User: The target is a nucleotidyltransferase domain-containing protein from Treponema succinifaciens: MKEKVITKEIQQELEEITKSILSVVSVKEIFLFGSYANGTPSENSDFDIYVVIPDNTMRPLDAMTKINIAVSKNQKRPVDILVGSQSDFKKRSSLPYIEKEVFNKGIKIYA

The starting design is a 66-residue minibinder: PETLLERVLRQLRRSIARYFYVRQPGADPNPSPDTDLEPYFDPEALAEFEAAYRERAAVVRAALAQ

How does it sit on the target?

Advisor: All structures and binding effects here are computed, not measured. The binder has two helices joined by a loop. Its first helix runs along the target helix bearing L61, T65, N68, I69 and S72, and reaches the strand residues D48, D80 and L82. The loop meets target I98 and E101, while the second helix covers target L61, D62, T65 and I69.

User: What happens if the binder takes L4F, R18Q and R23E?

Advisor: All three are in the first helix. L4 rests against target S72 and K73, R18 forms salt bridges with target D48 and D80, and R23 lies near the like-charged target R92. The mutant is predicted to be deleterious. F4 keeps the same neighbors and E23 pairs with R92, but Q18 touches only target L82. Losing two salt bridges probably outweighs gaining one.

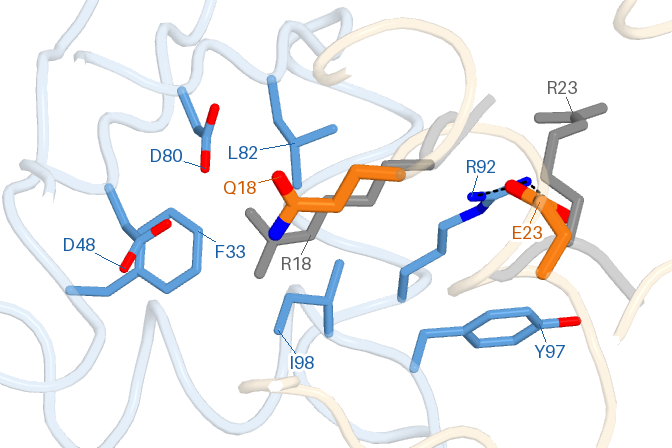
R18Q and R23E near target D48, D80 and R92, with old side chains gray, new ones orange and target residues blue. In every panel, a dashed line is a polar contact in that particular model; the discussion ignores those that don't recur across predictions.

User: What about L12D, R13Y and N30D?

Advisor: Binder L12 contacts target T65, R13 has no steady partner, and N30, in the loop, touches target I98 and hydrogen-bonds to E101. The predicted effect is strongly negative. The binder shifts, and none of the new residues holds a contact. Aspartate likely suits neither leucine's packing role nor a place beside the acidic E101.

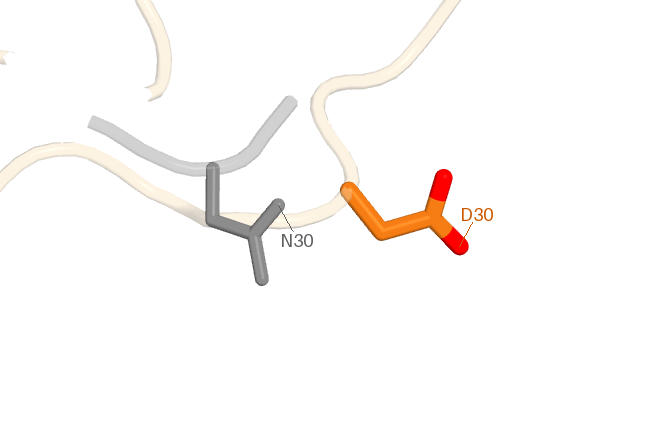
N30D, with the old binder overlaid on the new pose and no target residue near enough to draw.

User: And R7K, V8N and L12M?

Advisor: Binder R7 hydrogen-bonds to the backbone of target S72 and leans on Q75, V8 sits against target N68 and I69, and L12 meets target T65. This combination is predicted to be deleterious. N8 bonds to N68 and S72, and M12 still reaches T65, but the contacts from 7 to Q75 and from 8 to I69 disappear, as does binder Q11's bond to S72. The new hydrogen bonds apparently fail to compensate.

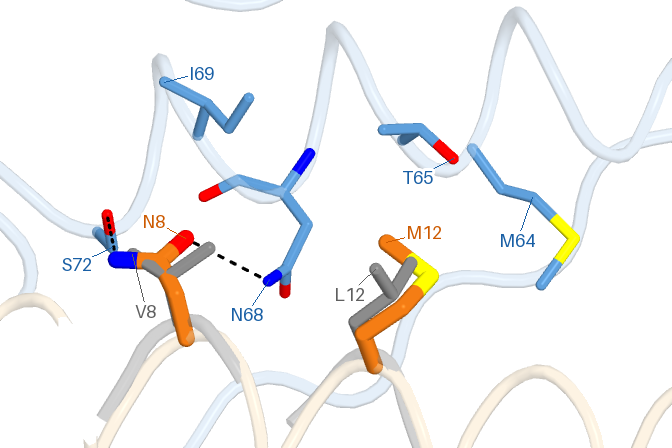
V8N and L12M beside target T65, N68, I69 and S72.

User: How do V8S, P33S and P39A fare?

Advisor: Binder V8 lies against target N68 and I69. In the loop, P33 only grazes target D46 and P39 has no lasting contact. The mutant is predicted to be beneficial and becomes the running best. S8 hydrogen-bonds to N68, and binder A63 now meets I69, though Q11 lets go of S72. A small polar residue may suit N68, but replacing two prolines could also relax the loop, so the credit cannot be assigned.

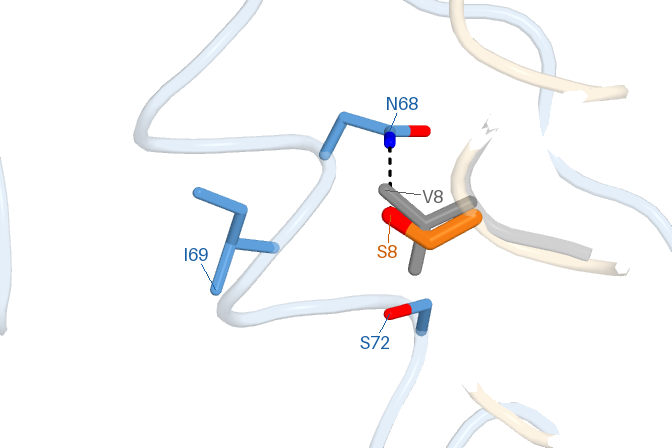
V8S with target N68, I69 and S72.

User: Suppose S8V restores the valine, together with V22A?

Advisor: Binder S8 bonds to target N68, and V22, in the first helix, touches target I98. The change is predicted to be neutral, so the running best stands. V8 regains its packing with N68 and I69, while A22 trades I98 for a backbone hydrogen bond to target R92. Serine at 8 thus seems dispensable, unless the two mutations offset each other.

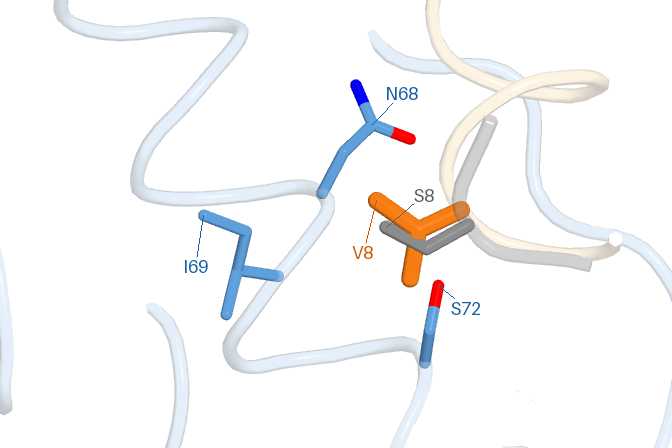
S8V with target N68, I69 and S72.

User: What do Y19N and V59L do?

Advisor: Binder Y19 covers target P60, L61 and M64, and V59, in the second helix, contacts target T65. Their predicted effect is negative. N19 keeps only L61, L59 merely brushes target I69, and binder I16 and F20 both leave L61. A short polar side chain probably cannot cover this hydrophobic patch as a ring does.

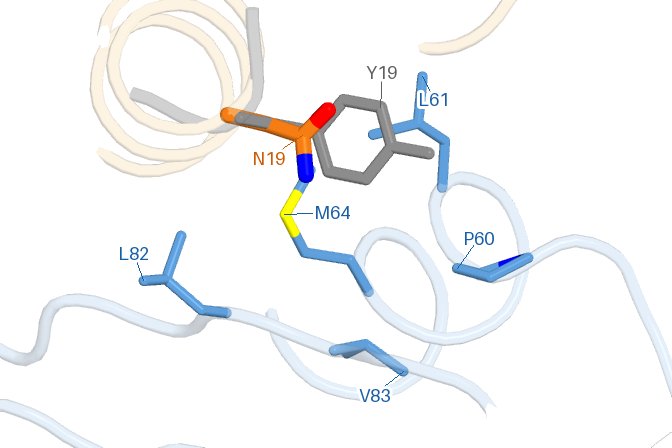
Y19N beside target P60, L61 and M64.

User: How about S8W, R18F and R56H?

Advisor: Binder S8 bonds to target N68, and R18 pairs with target D48 and D80. R56, in the second helix, forms a salt bridge with target D62 and lies along L61 and T65, close to the like-charged R59. Together they are predicted to be strongly deleterious. F18 and H56 still touch the target but lose all three salt bridges, which binder R14's new bridge to D80 seems not to replace. W8 spreads over target I69, S72 and K73, apparently displacing binder L4.

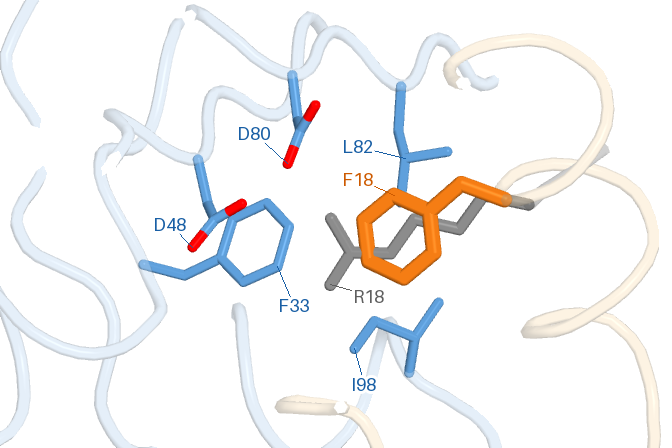
R18F near target F33, D48, D80 and L82.

User: What if R56H comes with Q11M?

Advisor: In the running best, Q11 hydrogen-bonds to target N68 and Q75, and R56 pairs with target D62. The predicted effect is negative. M11 nestles among target N68, V71, S72 and Q75, and H56 bonds to target T65, but Q11's bonds and the salt bridge are gone. Polar pairing may matter more here than added nonpolar surface.

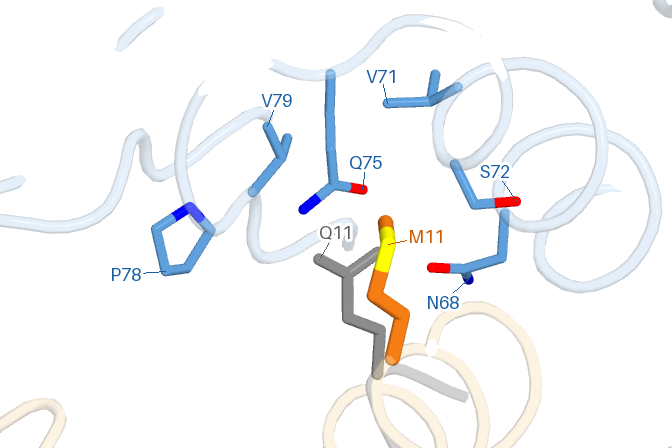
Q11M among target N68, V71, S72 and Q75.

User: What comes of R7A, Y19R and R56I?

Advisor: Binder R7 engages target S72 and Q75, Y19 covers the patch around target L61, and R56 pairs with target D62. A large negative effect is predicted. A7 loses its contacts, and I56 keeps L61 and T65 without the salt bridge. R19 leaves the patch and bonds to the backbone of target V83, near the positive R92. Weakening three sites at once likely explains the size of the drop.

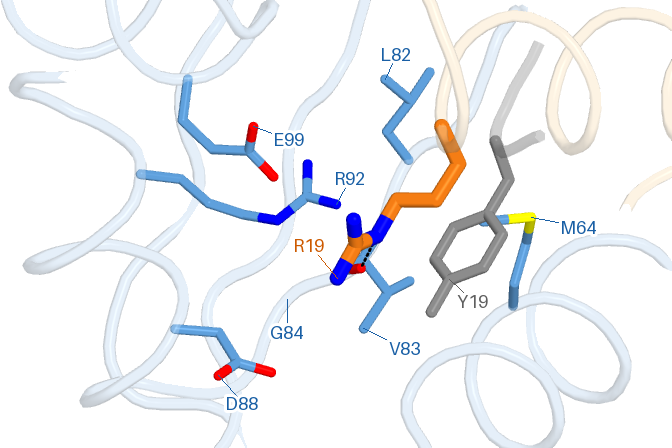
Y19R near target M64, V83 and R92.

User: And S8R, R56S and A63Y?

Advisor: Binder S8 bonds to target N68, R56 pairs with target D62, and A63, near the end of the second helix, touches target I69. This mutant is predicted to be strongly deleterious. R8 bonds to target S72, S56 to T65 and Y63 to K73, but the salt bridge vanishes, binder L4 loses S72 and K73, and R7 loses its bond to S72. The larger residues at 8 and 63 probably crowd out these contacts.

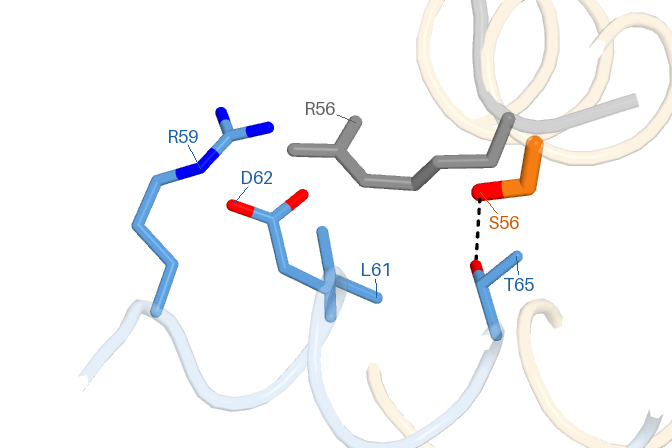
R56S beside target R59, L61, D62 and T65.

User: What is the effect of L4F, R7Q and S15L?

Advisor: Binder L4 and R7 sit around target S72, while S15 hydrogen-bonds to target D80 and the backbone of I81. The predicted effect is strongly negative. No reliable placement of the binder emerges, so contacts cannot explain it. One possibility is that leucine is too bulky for serine's spot by the target strand.

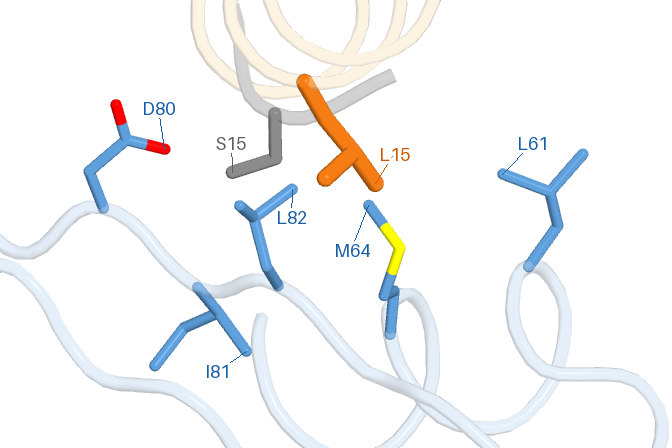
S15L overlaid on the earlier design's pose, near target M64, D80 and I81.

User: How do R7H, R14S and V60L compare?

Advisor: Binder R7 holds target S72 and Q75, R14 only skims target D80, and V60, in the second helix, meets target I69. The set is predicted to be deleterious. S14 and L60 keep similar contacts, while H7 bonds to Q75 but no longer to S72, and binder L4 slips off K73. Histidine may lack the reach to engage both of arginine's partners.

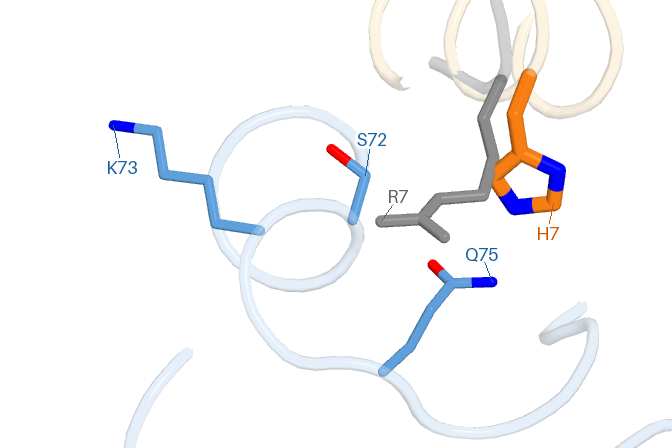
R7H with target S72, K73 and Q75.

User: What about V22L and L37F?

Advisor: Binder V22 touches target I98, and L37, in the loop, has no steady target contact. The pair is predicted to be beneficial, and both carry forward into the running best. L22 spans target L82 and I98, although binder S15 loses its hydrogen bonds and R18 leaves target F33. The longer side chain plausibly fills this hydrophobic site better. F37 still makes no steady contact, but it could help by supporting the binder's fold.

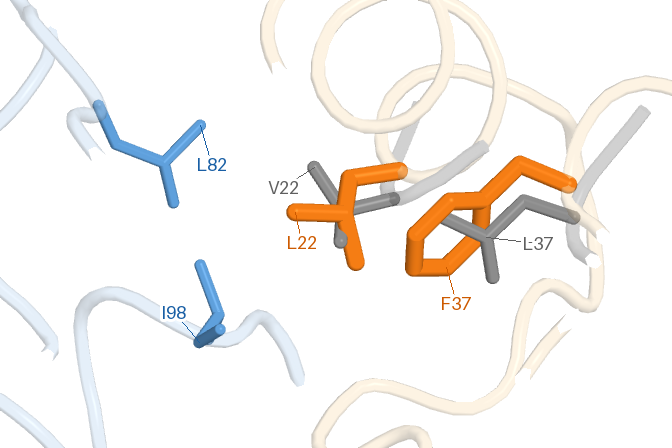
V22L and L37F, with target L82 and I98.

User: What happens with L12G and S15A?

Advisor: Binder L12 now lies against target T65 and N68, while S15 only lightly touches target M64 and I81. These mutations are predicted to be strongly deleterious. A15 still grazes M64, but G12 has no stable contact, and binder S8 loses its bonds to N68. Glycine is the likelier cause, since it removes packing and tends to destabilize helices.

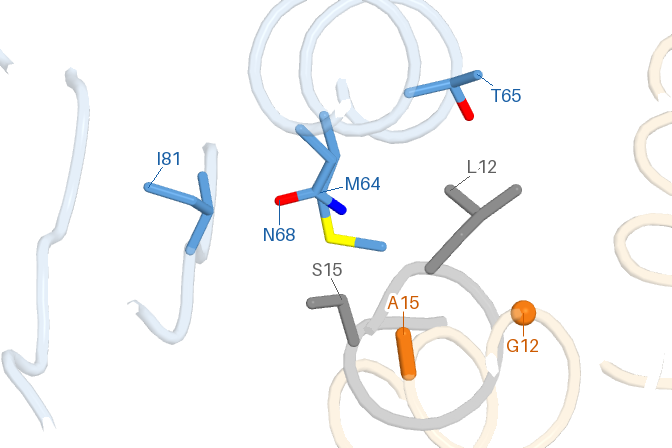
S15A and L12G near target M64, T65, N68 and I81.

User: And R23K with R56M?

Advisor: In the running best, R23 forms a salt bridge with target D88, despite the nearby R92, and R56 forms one with target D62. The predicted effect is negative. K23 finds no steady partner, and M56 keeps only the packing against target L61 and T65. Both lost bridges probably count, and positive charge alone seems insufficient at 23.

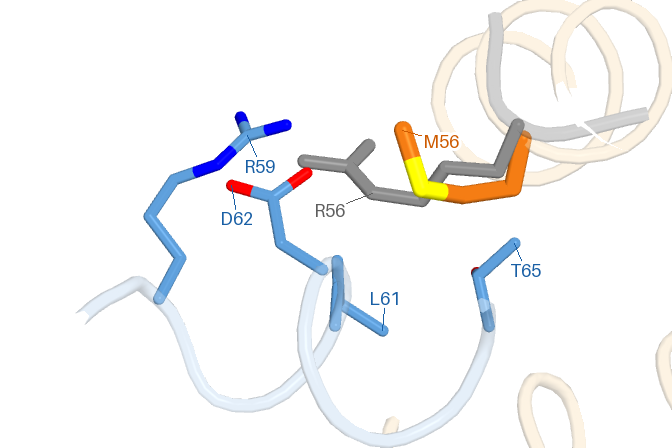
R56M beside target R59, L61, D62 and T65.

User: How do R7H, Y19K and R56W fare?

Advisor: Binder R7 contacts target S72 and Q75, Y19 covers target P60, L61 and M64, and R56 pairs with target D62. The mutant is predicted to be strongly deleterious. Its position on the target is too uncertain to read contacts from, though the result fits the earlier losses involving these positions.

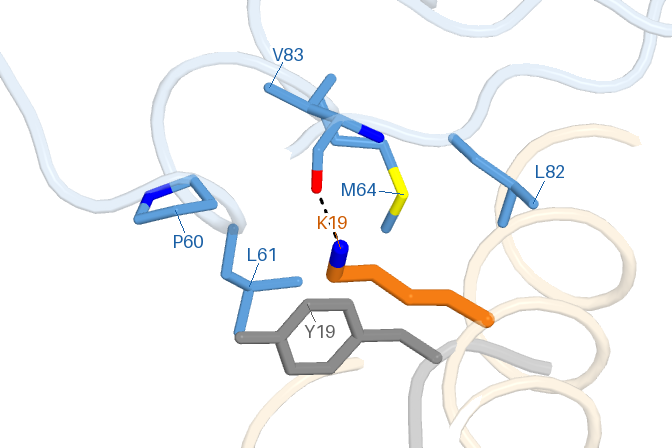
Y19K near target P60, L61 and M64.

User: What do L4F and N30R do?

Advisor: Binder L4 rests against target S72 and K73, and N30 touches target E101. Here the predicted effect is negative. F4 keeps the same partners, and R30 touches E101 without forming a salt bridge, while approaching the positive target K105. Binder S8 also loses its bonds to target N68. Repulsion may contribute, but so may F4, since every mutant carrying it ranks lower.

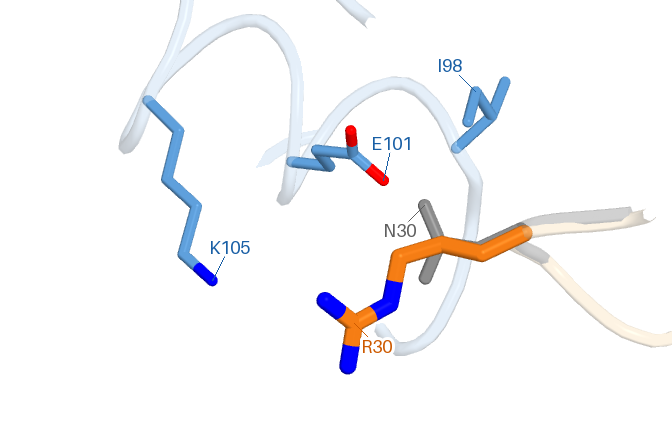
N30R near target I98, E101 and K105.

User: Which design is best overall, and what does this target want?

Advisor: The best carries V8S, V22L, P33S, L37F and P39A, with a confidently modelled interface and a large predicted improvement over the start: PETLLERSLRQLRRSIARYFYLRQPGADPNPSSDTDFEAYFDPEALAEFEAAYRERAAVVRAALAQ

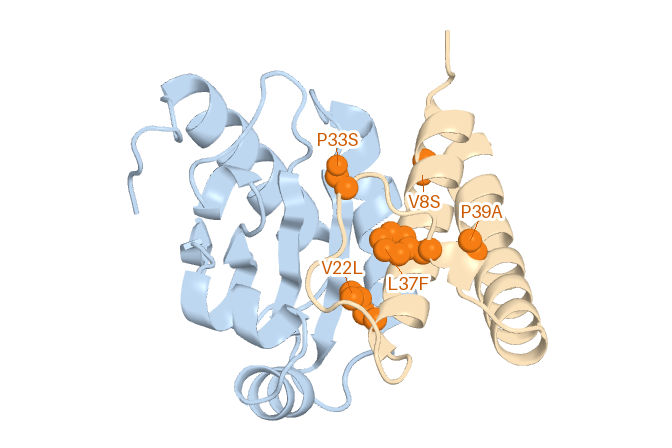
The final complex, with the target pale blue, the binder pale orange and side chains that differ from the start as orange spheres.

Mutations always come in groups, so each position's role is an inference. The predictions favor a hydrophobic center: binder Y19, I16 and F20 around target L61, leucine at 12 against target T65, and leucine at 22 across target L82 and I98, with binder V59, V60 and A63 along target T65 and I69.

Around that center, they favor arginines at binder 18, 23 and 56, paired with target D48, D88 and D62. Near target N68, S72 and Q75, they favor binder L4, R7 and Q11, with a small serine or valine at 8.

They disfavor bulk at binder positions 4 and 8, and possibly 15 and 63, along with glycine or aspartate at 12, short polar or positive residues at 19, and charge at 30. Trading the arginines' salt bridges for extra packing or hydrogen bonds is also predicted to weaken binding.